Designing a nanobody against a bacterial MarR regulator

A lone tryptophan, sitting in a loop just after two glycines, marks the site on our target, a bacterial DNA-binding transcriptional regulator of the MarR family. Nearby loops and helices add a glutamine, a phenylalanine, isoleucines and several acidic side chains. All structures and binding effects here are model predictions, and experiments might show something different.

The target sequence: MTAQITYNECIVFLLAKANQKAQKNLKKRMKSFGLTTVQGLILGAIYEDNGLTASEIGQRLVLDNATVSGVLDRLIDGGWITKKSDENDRRVQRILLTEQANASIVNELIQVRSDANEETMNNLSLEERVLLKRLLRDLE

The starting nanobody: QVQLQESGGGLVQAGGSLRLSCAASGSISDFNFIGWYRQAPGKQREFVAISVPDKTFSAGSVKGRFTISRDNAKNTVYLQMNSLEPEDTAVYYCNVNHKGREYWGQGTQVTVSA

Modelled complex:
Amino acid sequence: MTAQITYNECIVFLLAKANQKAQKNLKKRMKSFGLTTVQGLILGAIYEDNGLTASEIGQRLVLDNATVSGVLDRLIDGGWITKKSDENDRRVQRILLTEQANASIVNELIQVRSDANEETMNNLSLEERVLLKRLLRDLE
Amino acid sequence: QVQLQESGGGLVQAGGSLRLSCAASGSISDFNFIGWYRQAPGKQREFVAISVPDKTFSAGSVKGRFTISRDNAKNTVYLQMNSLEPEDTAVYYCNVNHKGREYWGQGTQVTVSA
């Protein structure tokens, strides 16, 4: 026999509310760089692993190819990244940070992402934050 | 087709100040990145400071001494350089990256004497 739950105990609602808080906190901080939240996440991934393809970025961030392509075009237009043909296969394009998007700027962007995480979880103890992240990964 | 023109360079004694200007064609509010680089004789060009819409960043070697700012009404970006040292001697360049293309000014010479 399955117990009924109210809407505010439904996992869809709980995740949506938590995501709204997380997105708001990240968005306000990304805005000062001239970035959307998705752009900031993609730049973080490129910083951690320079030279990813668009497909690899999409796989890591669970984004479809059209979304990734559109975001990358905007990041190129904004001066954050450039595309370079792979040395061994000219059909493969690798995504690199520009000289302007140097390590100190992207390090600050990553720190701001951490600050957004801290604000989102500021009502949780250290142990609760670790558990929450583990449980969220288990839901994947 | 972005045109950039630097000005404000010159000779200054160590400990002195200079303010560099970069005038841009078009509206600087359309550029995410606008910044300053410098190149000393025999050295590679190095990052000095950069402005994004609501934040600025500077290289560790000039942090606390150099401040970048924007004046959207005058379509100009400034580099305020305080506490100058001989090591700051270089040609200073204004730069944007816009729609996948880099644009550079002609450079302005800053010379800091002991």

Residues are numbered sequentially along each chain, not by an antibody scheme. Every edit is made to the nanobody, whose binding loops are CDR1, CDR2 and CDR3. Each design is compared with the parent sequence, the best one so far.

Design 1. With F33K, D54E and E102R, computed binding goes down. In the parent sequence, nanobody F33 in CDR1 rests against target G79, W80, Q100 and A101, while D54 in CDR2 and E102 in CDR3 hydrogen-bond to target S32 and Q100, respectively. The variant has no reliable pose. Replacing a packed ring with a charge may be costly, but the three edits cannot be separated.

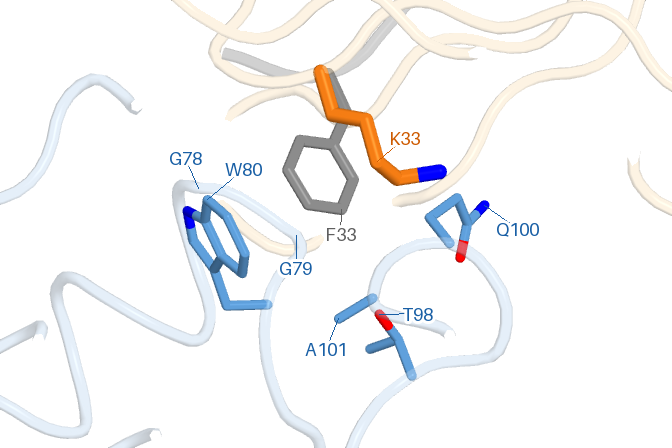
F33K laid onto the parent pose near target G79, W80 and Q100, with the old side chain gray, the new one orange and target residues blue. These views use one predicted model apiece and draw its polar contacts as dashes; a bond that most other predictions lack is treated as absent in the text.

Design 2. N97V, in CDR3, brings a large predicted gain. The asparagine touches target G79, whereas valine reaches both G79 and Q100, and nanobody G100 gains a backbone hydrogen bond with target D77. A compact nonpolar group probably suits this spot better than an amide that sheds water without finding a bonding partner. V97 is carried forward.

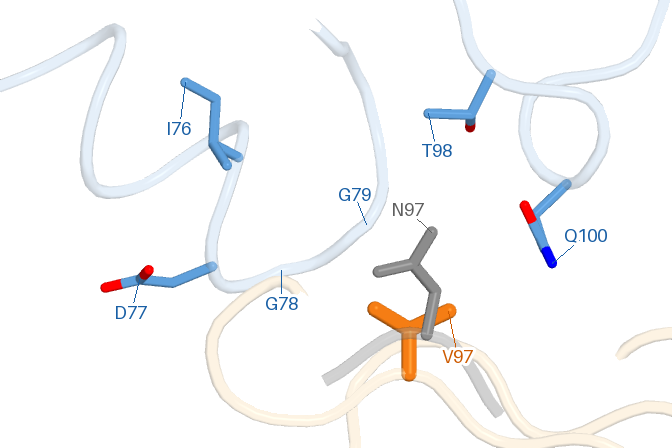
N97V beside target D77, G79 and Q100.

Design 3. Combining N32D, F57I and N95D causes a large predicted loss. Beforehand, N32 in CDR1 hydrogen-bonds to the target's G78 backbone, N95 in CDR3 bonds to target Q100, and F57 in CDR2 lies against target F33, I105 and E108. The new contacts are uncertain, though added negative charges may sit poorly on this acidic site.

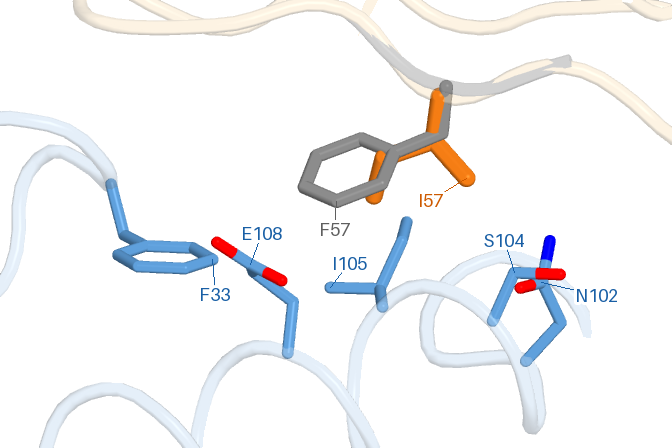
F57I laid onto the parent pose near target F33, I105 and E108.

Design 4. The nanobody with V52D, V97L and K99N is predicted to bind far more weakly. These edits disturb V52 in CDR2, which touches target F33, along with V97 and K99 in CDR3, the latter bonded to target D77 through the backbone. No dependable pose emerges. A charge beside an aromatic ring and crowding by leucine are both possible causes.

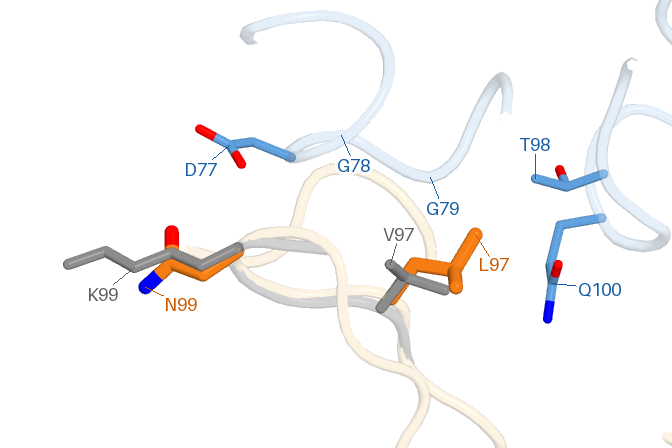
V97L and K99N laid onto the parent pose near target D77, G79 and Q100.

Design 5. N32E, F33S and N95D send computed binding sharply down. The variant cannot be placed reliably. Serine removes the ring that meets target W80, and acids replace the amides bonded to target G78 and Q100, so any of the three could contribute.

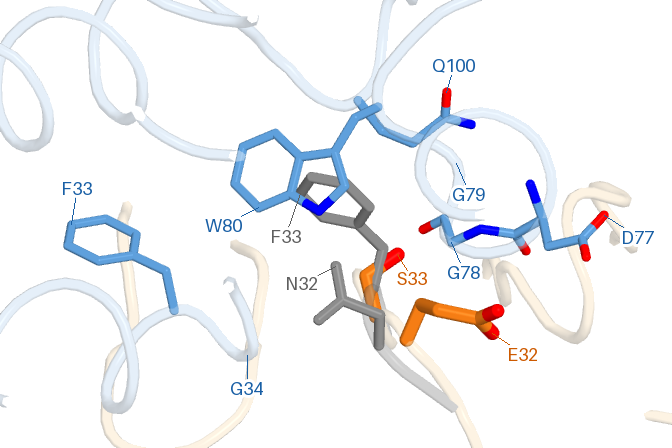
F33S and N32E laid onto the parent pose near target G78, W80 and Q100.

Design 6. F33V alone produces a large predicted loss. The nanobody's phenylalanine spans target G79, W80, Q100, A101 and I105, and with valine the binding arrangement becomes uncertain. Being nonpolar is apparently not enough here: a broad, flat ring may be needed to cover these loops.

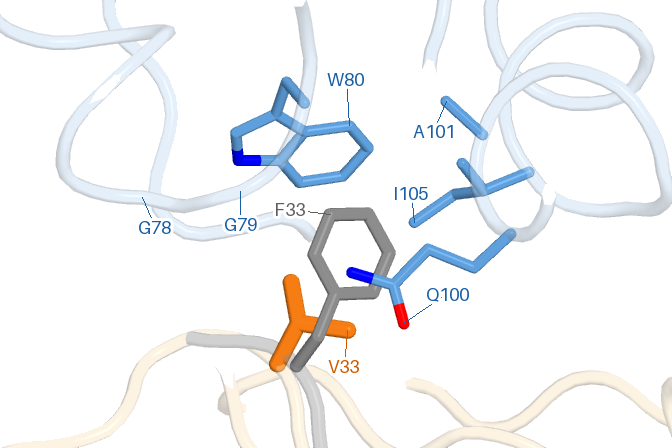
F33V among target G79, W80, Q100 and A101.

Design 7. K99R leaves computed binding about the same. Either residue makes a backbone-to-backbone hydrogen bond with target D77, which plausibly explains why exchanging the two positive side chains matters little. The parent sequence keeps its lysine.

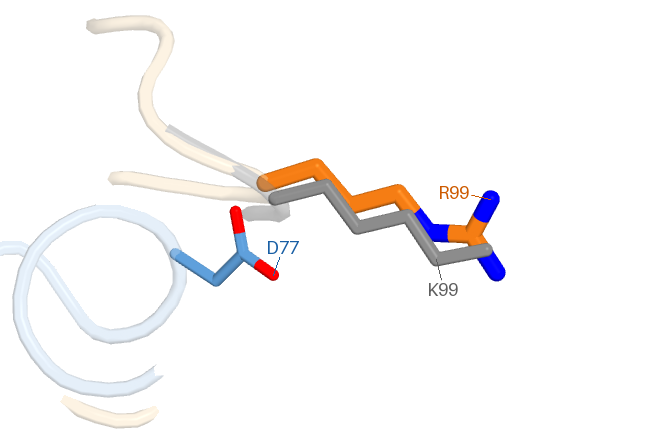
K99R next to target D77.

Design 8. With S29R, P53A and K99R, computed binding goes up. Nanobody position 29, in CDR1, has no lasting target contact before or after. In CDR2, alanine keeps proline's contact with target F33 but lets go of G34, while nanobody V52 shifts from target F33 to W80. Nanobody R99 only grazes target D77. Removing proline may let CDR2 settle differently, though that edit is not tested alone. All three enter the parent sequence.

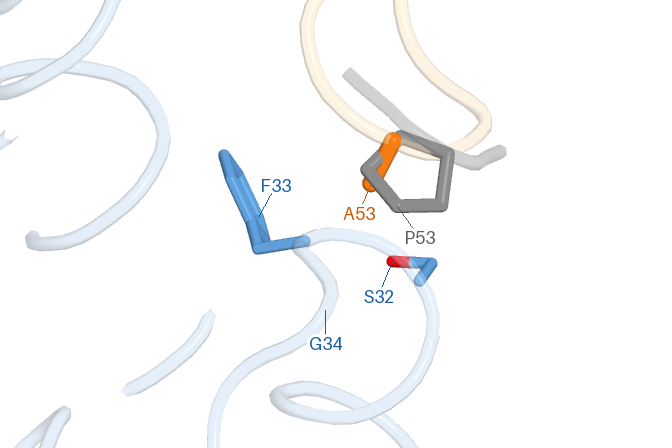
P53A beside target S32, F33 and G34.

Design 9. N32L, K55W and N95S together give a large predicted loss, with no trustworthy pose. In the parent sequence, K55 in CDR2 lies along target S32 and F33 and forms a salt bridge with target E108. Tryptophan cannot supply that charge, but the other edits also remove the amides bonded to target G78 and Q100, so the cause stays open.

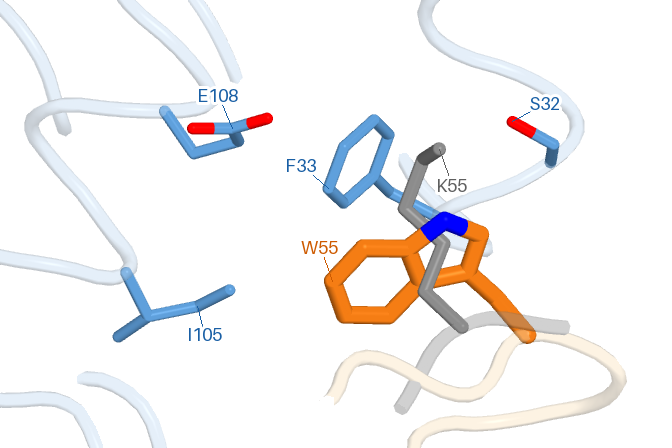
K55W near target S32, F33 and E108.

Design 10. After F57V, predicted binding is essentially unchanged. The smaller side chain still meets target S104 and I105 but no longer reaches F33 or E108. Elsewhere, nanobody N32 and Y37 lose contacts with target G78 and E99, respectively, while nanobody F33 and V97 pick up target G78 and nanobody F31 reaches target R74. These shifts may offset one another. The edit is not kept.

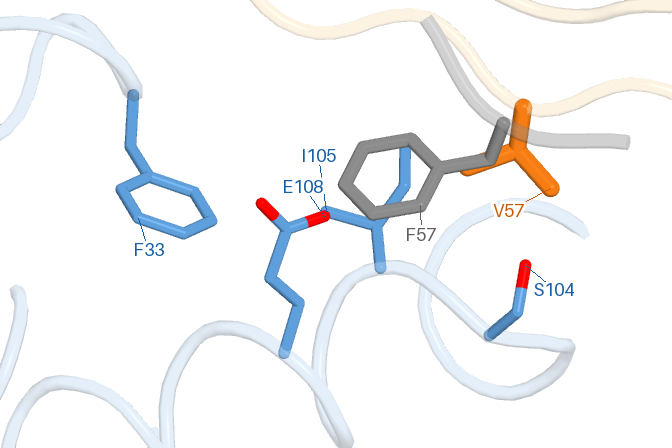
F57V near target F33, S104, I105 and E108.

Design 11. R99K, which restores the lysine, makes no appreciable difference to computed binding. Both residues merely brush target D77. This suggests that the gain in design 8 comes from S29R, P53A or the pair. The parent sequence retains R99.

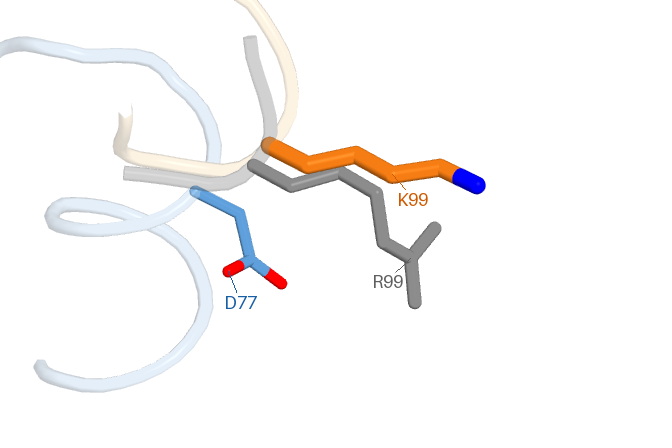
R99K next to target D77.

Design 12. A variant carrying D30G, F33I and D54E is predicted to bind much more weakly. Nanobody position 30, in CDR1, has no persistent target contact either way, and E54 preserves the backbone bond to target S32 while adding some packing there. Isoleucine holds on to target W80 and Q100 but loses G79 and A101. That reduced coverage is a likely contributor, in line with F33V, although the edits are not separated.

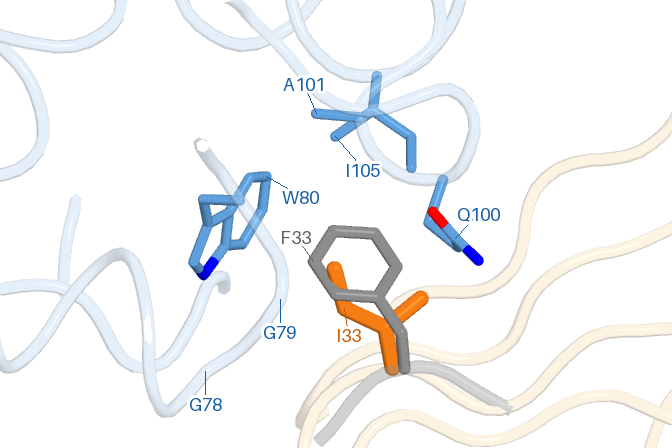
F33I among target G79, W80, Q100 and A101.

Design 13. With N32H, F33H and N95S, computed binding goes steeply down. Nanobody H33 keeps the phenylalanine's packing partners and adds hydrogen bonds to the target backbone at G78 and Q100. Nanobody S95 still bonds to target Q100, but E102 no longer does, and H32 lacks the asparagine's bond to target G78. The new bonds may not repay those losses and the cost of burying a more polar ring.

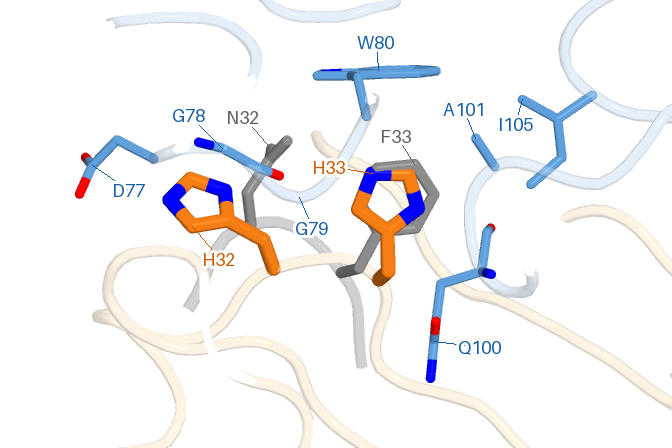
F33H and N32H near target G78, W80 and Q100.

Design 14. F33E by itself leads to a large predicted loss, and the variant has no well-defined pose. A carboxylate replaces the ring lying on target G79, W80, Q100 and A101, a patch that probably offers too little to compensate for pulling a charge out of water.

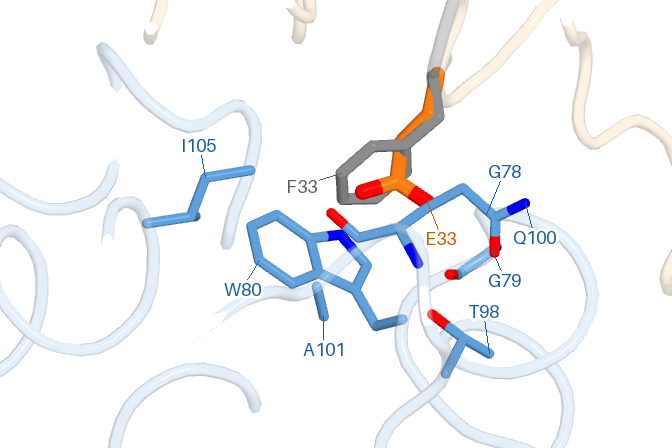
F33E laid onto the parent pose near target G79, W80, Q100 and A101.

Design 15. G100V, in CDR3, drives computed binding far down. The glycine lightly touches target I76 and D77. Valine presses against I76, but the nanobody loses the bond from N95 to target Q100, the contact from V97 to target G79 and that from framework F47 to target N102. The loop may need glycine's small size or flexibility to seat its neighbors.

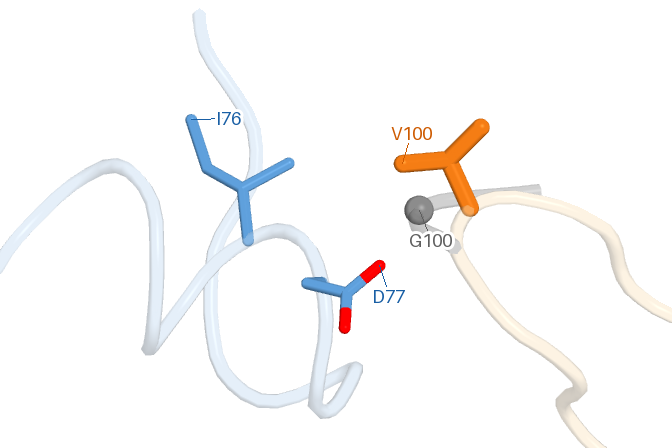
G100V beside target I76 and D77.

Design 16. With K55R, T56I and S58Y, all in CDR2, the nanobody is predicted to bind more tightly. Arginine retains lysine's packing against target S32 and F33 and its salt bridge with E108, and adds a hydrogen bond to target S32. Nanobody positions 56 and 58 make no sustained target contact before or after. The extra bond is a plausible explanation, though indirect effects from the other edits cannot be excluded. All three are kept.

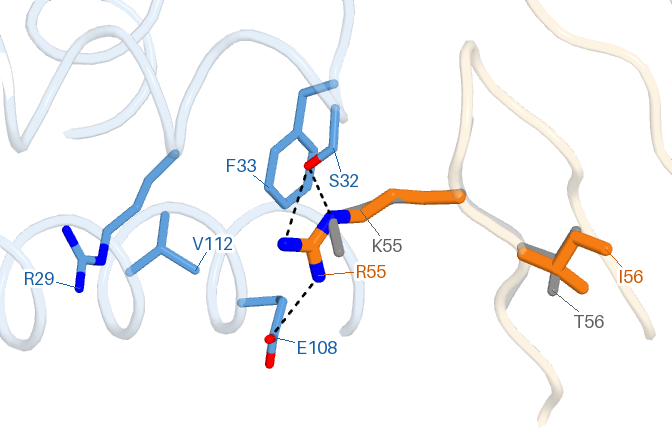
K55R and T56I with target S32, F33 and E108.

Design 16 is the best overall, and is predicted to bind far more tightly than the starting nanobody. It carries S29R, P53A, K55R, T56I, S58Y, N97V and K99R.

The final sequence: QVQLQESGGGLVQAGGSLRLSCAASGSIRDFNFIGWYRQAPGKQREFVAISVADRIFYAGSVKGRFTISRDNAKNTVYLQMNSLEPEDTAVYYCNVVHRGREYWGQGTQVTVSA

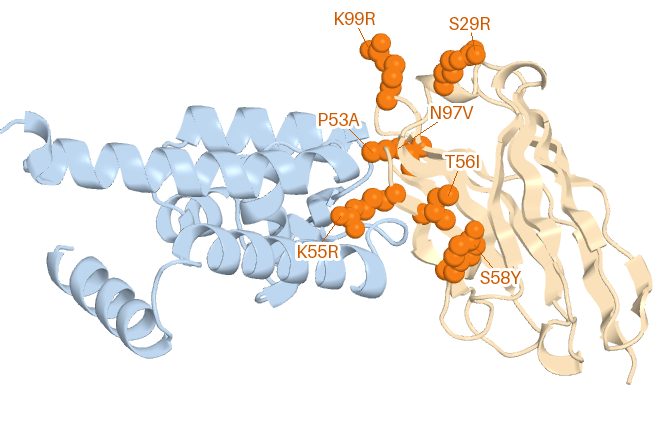
The whole final complex, with the target pale blue, the nanobody pale orange and side chains that differ from the start as orange spheres.

For this target, the predictions favor nonpolar cover over the loops around G79, W80 and Q100, supplied by phenylalanine at nanobody position 33 and valine at 97. They also favor glycine at nanobody position 100 and, less certainly, a long positive side chain at 55 that reaches target S32 and E108. The best design keeps its asparagines at 32 and 95, bonded to target G78 and Q100, though these are only ever edited in combination. Its framework R45 forms an untested salt bridge with target E99.

There is room for valine at nanobody position 57 and for either lysine or arginine at 99. The predictions argue against smaller or charged replacements for nanobody F33, against bulk at its G100 and, more tentatively, against new acids at its positions 32, 52 and 95.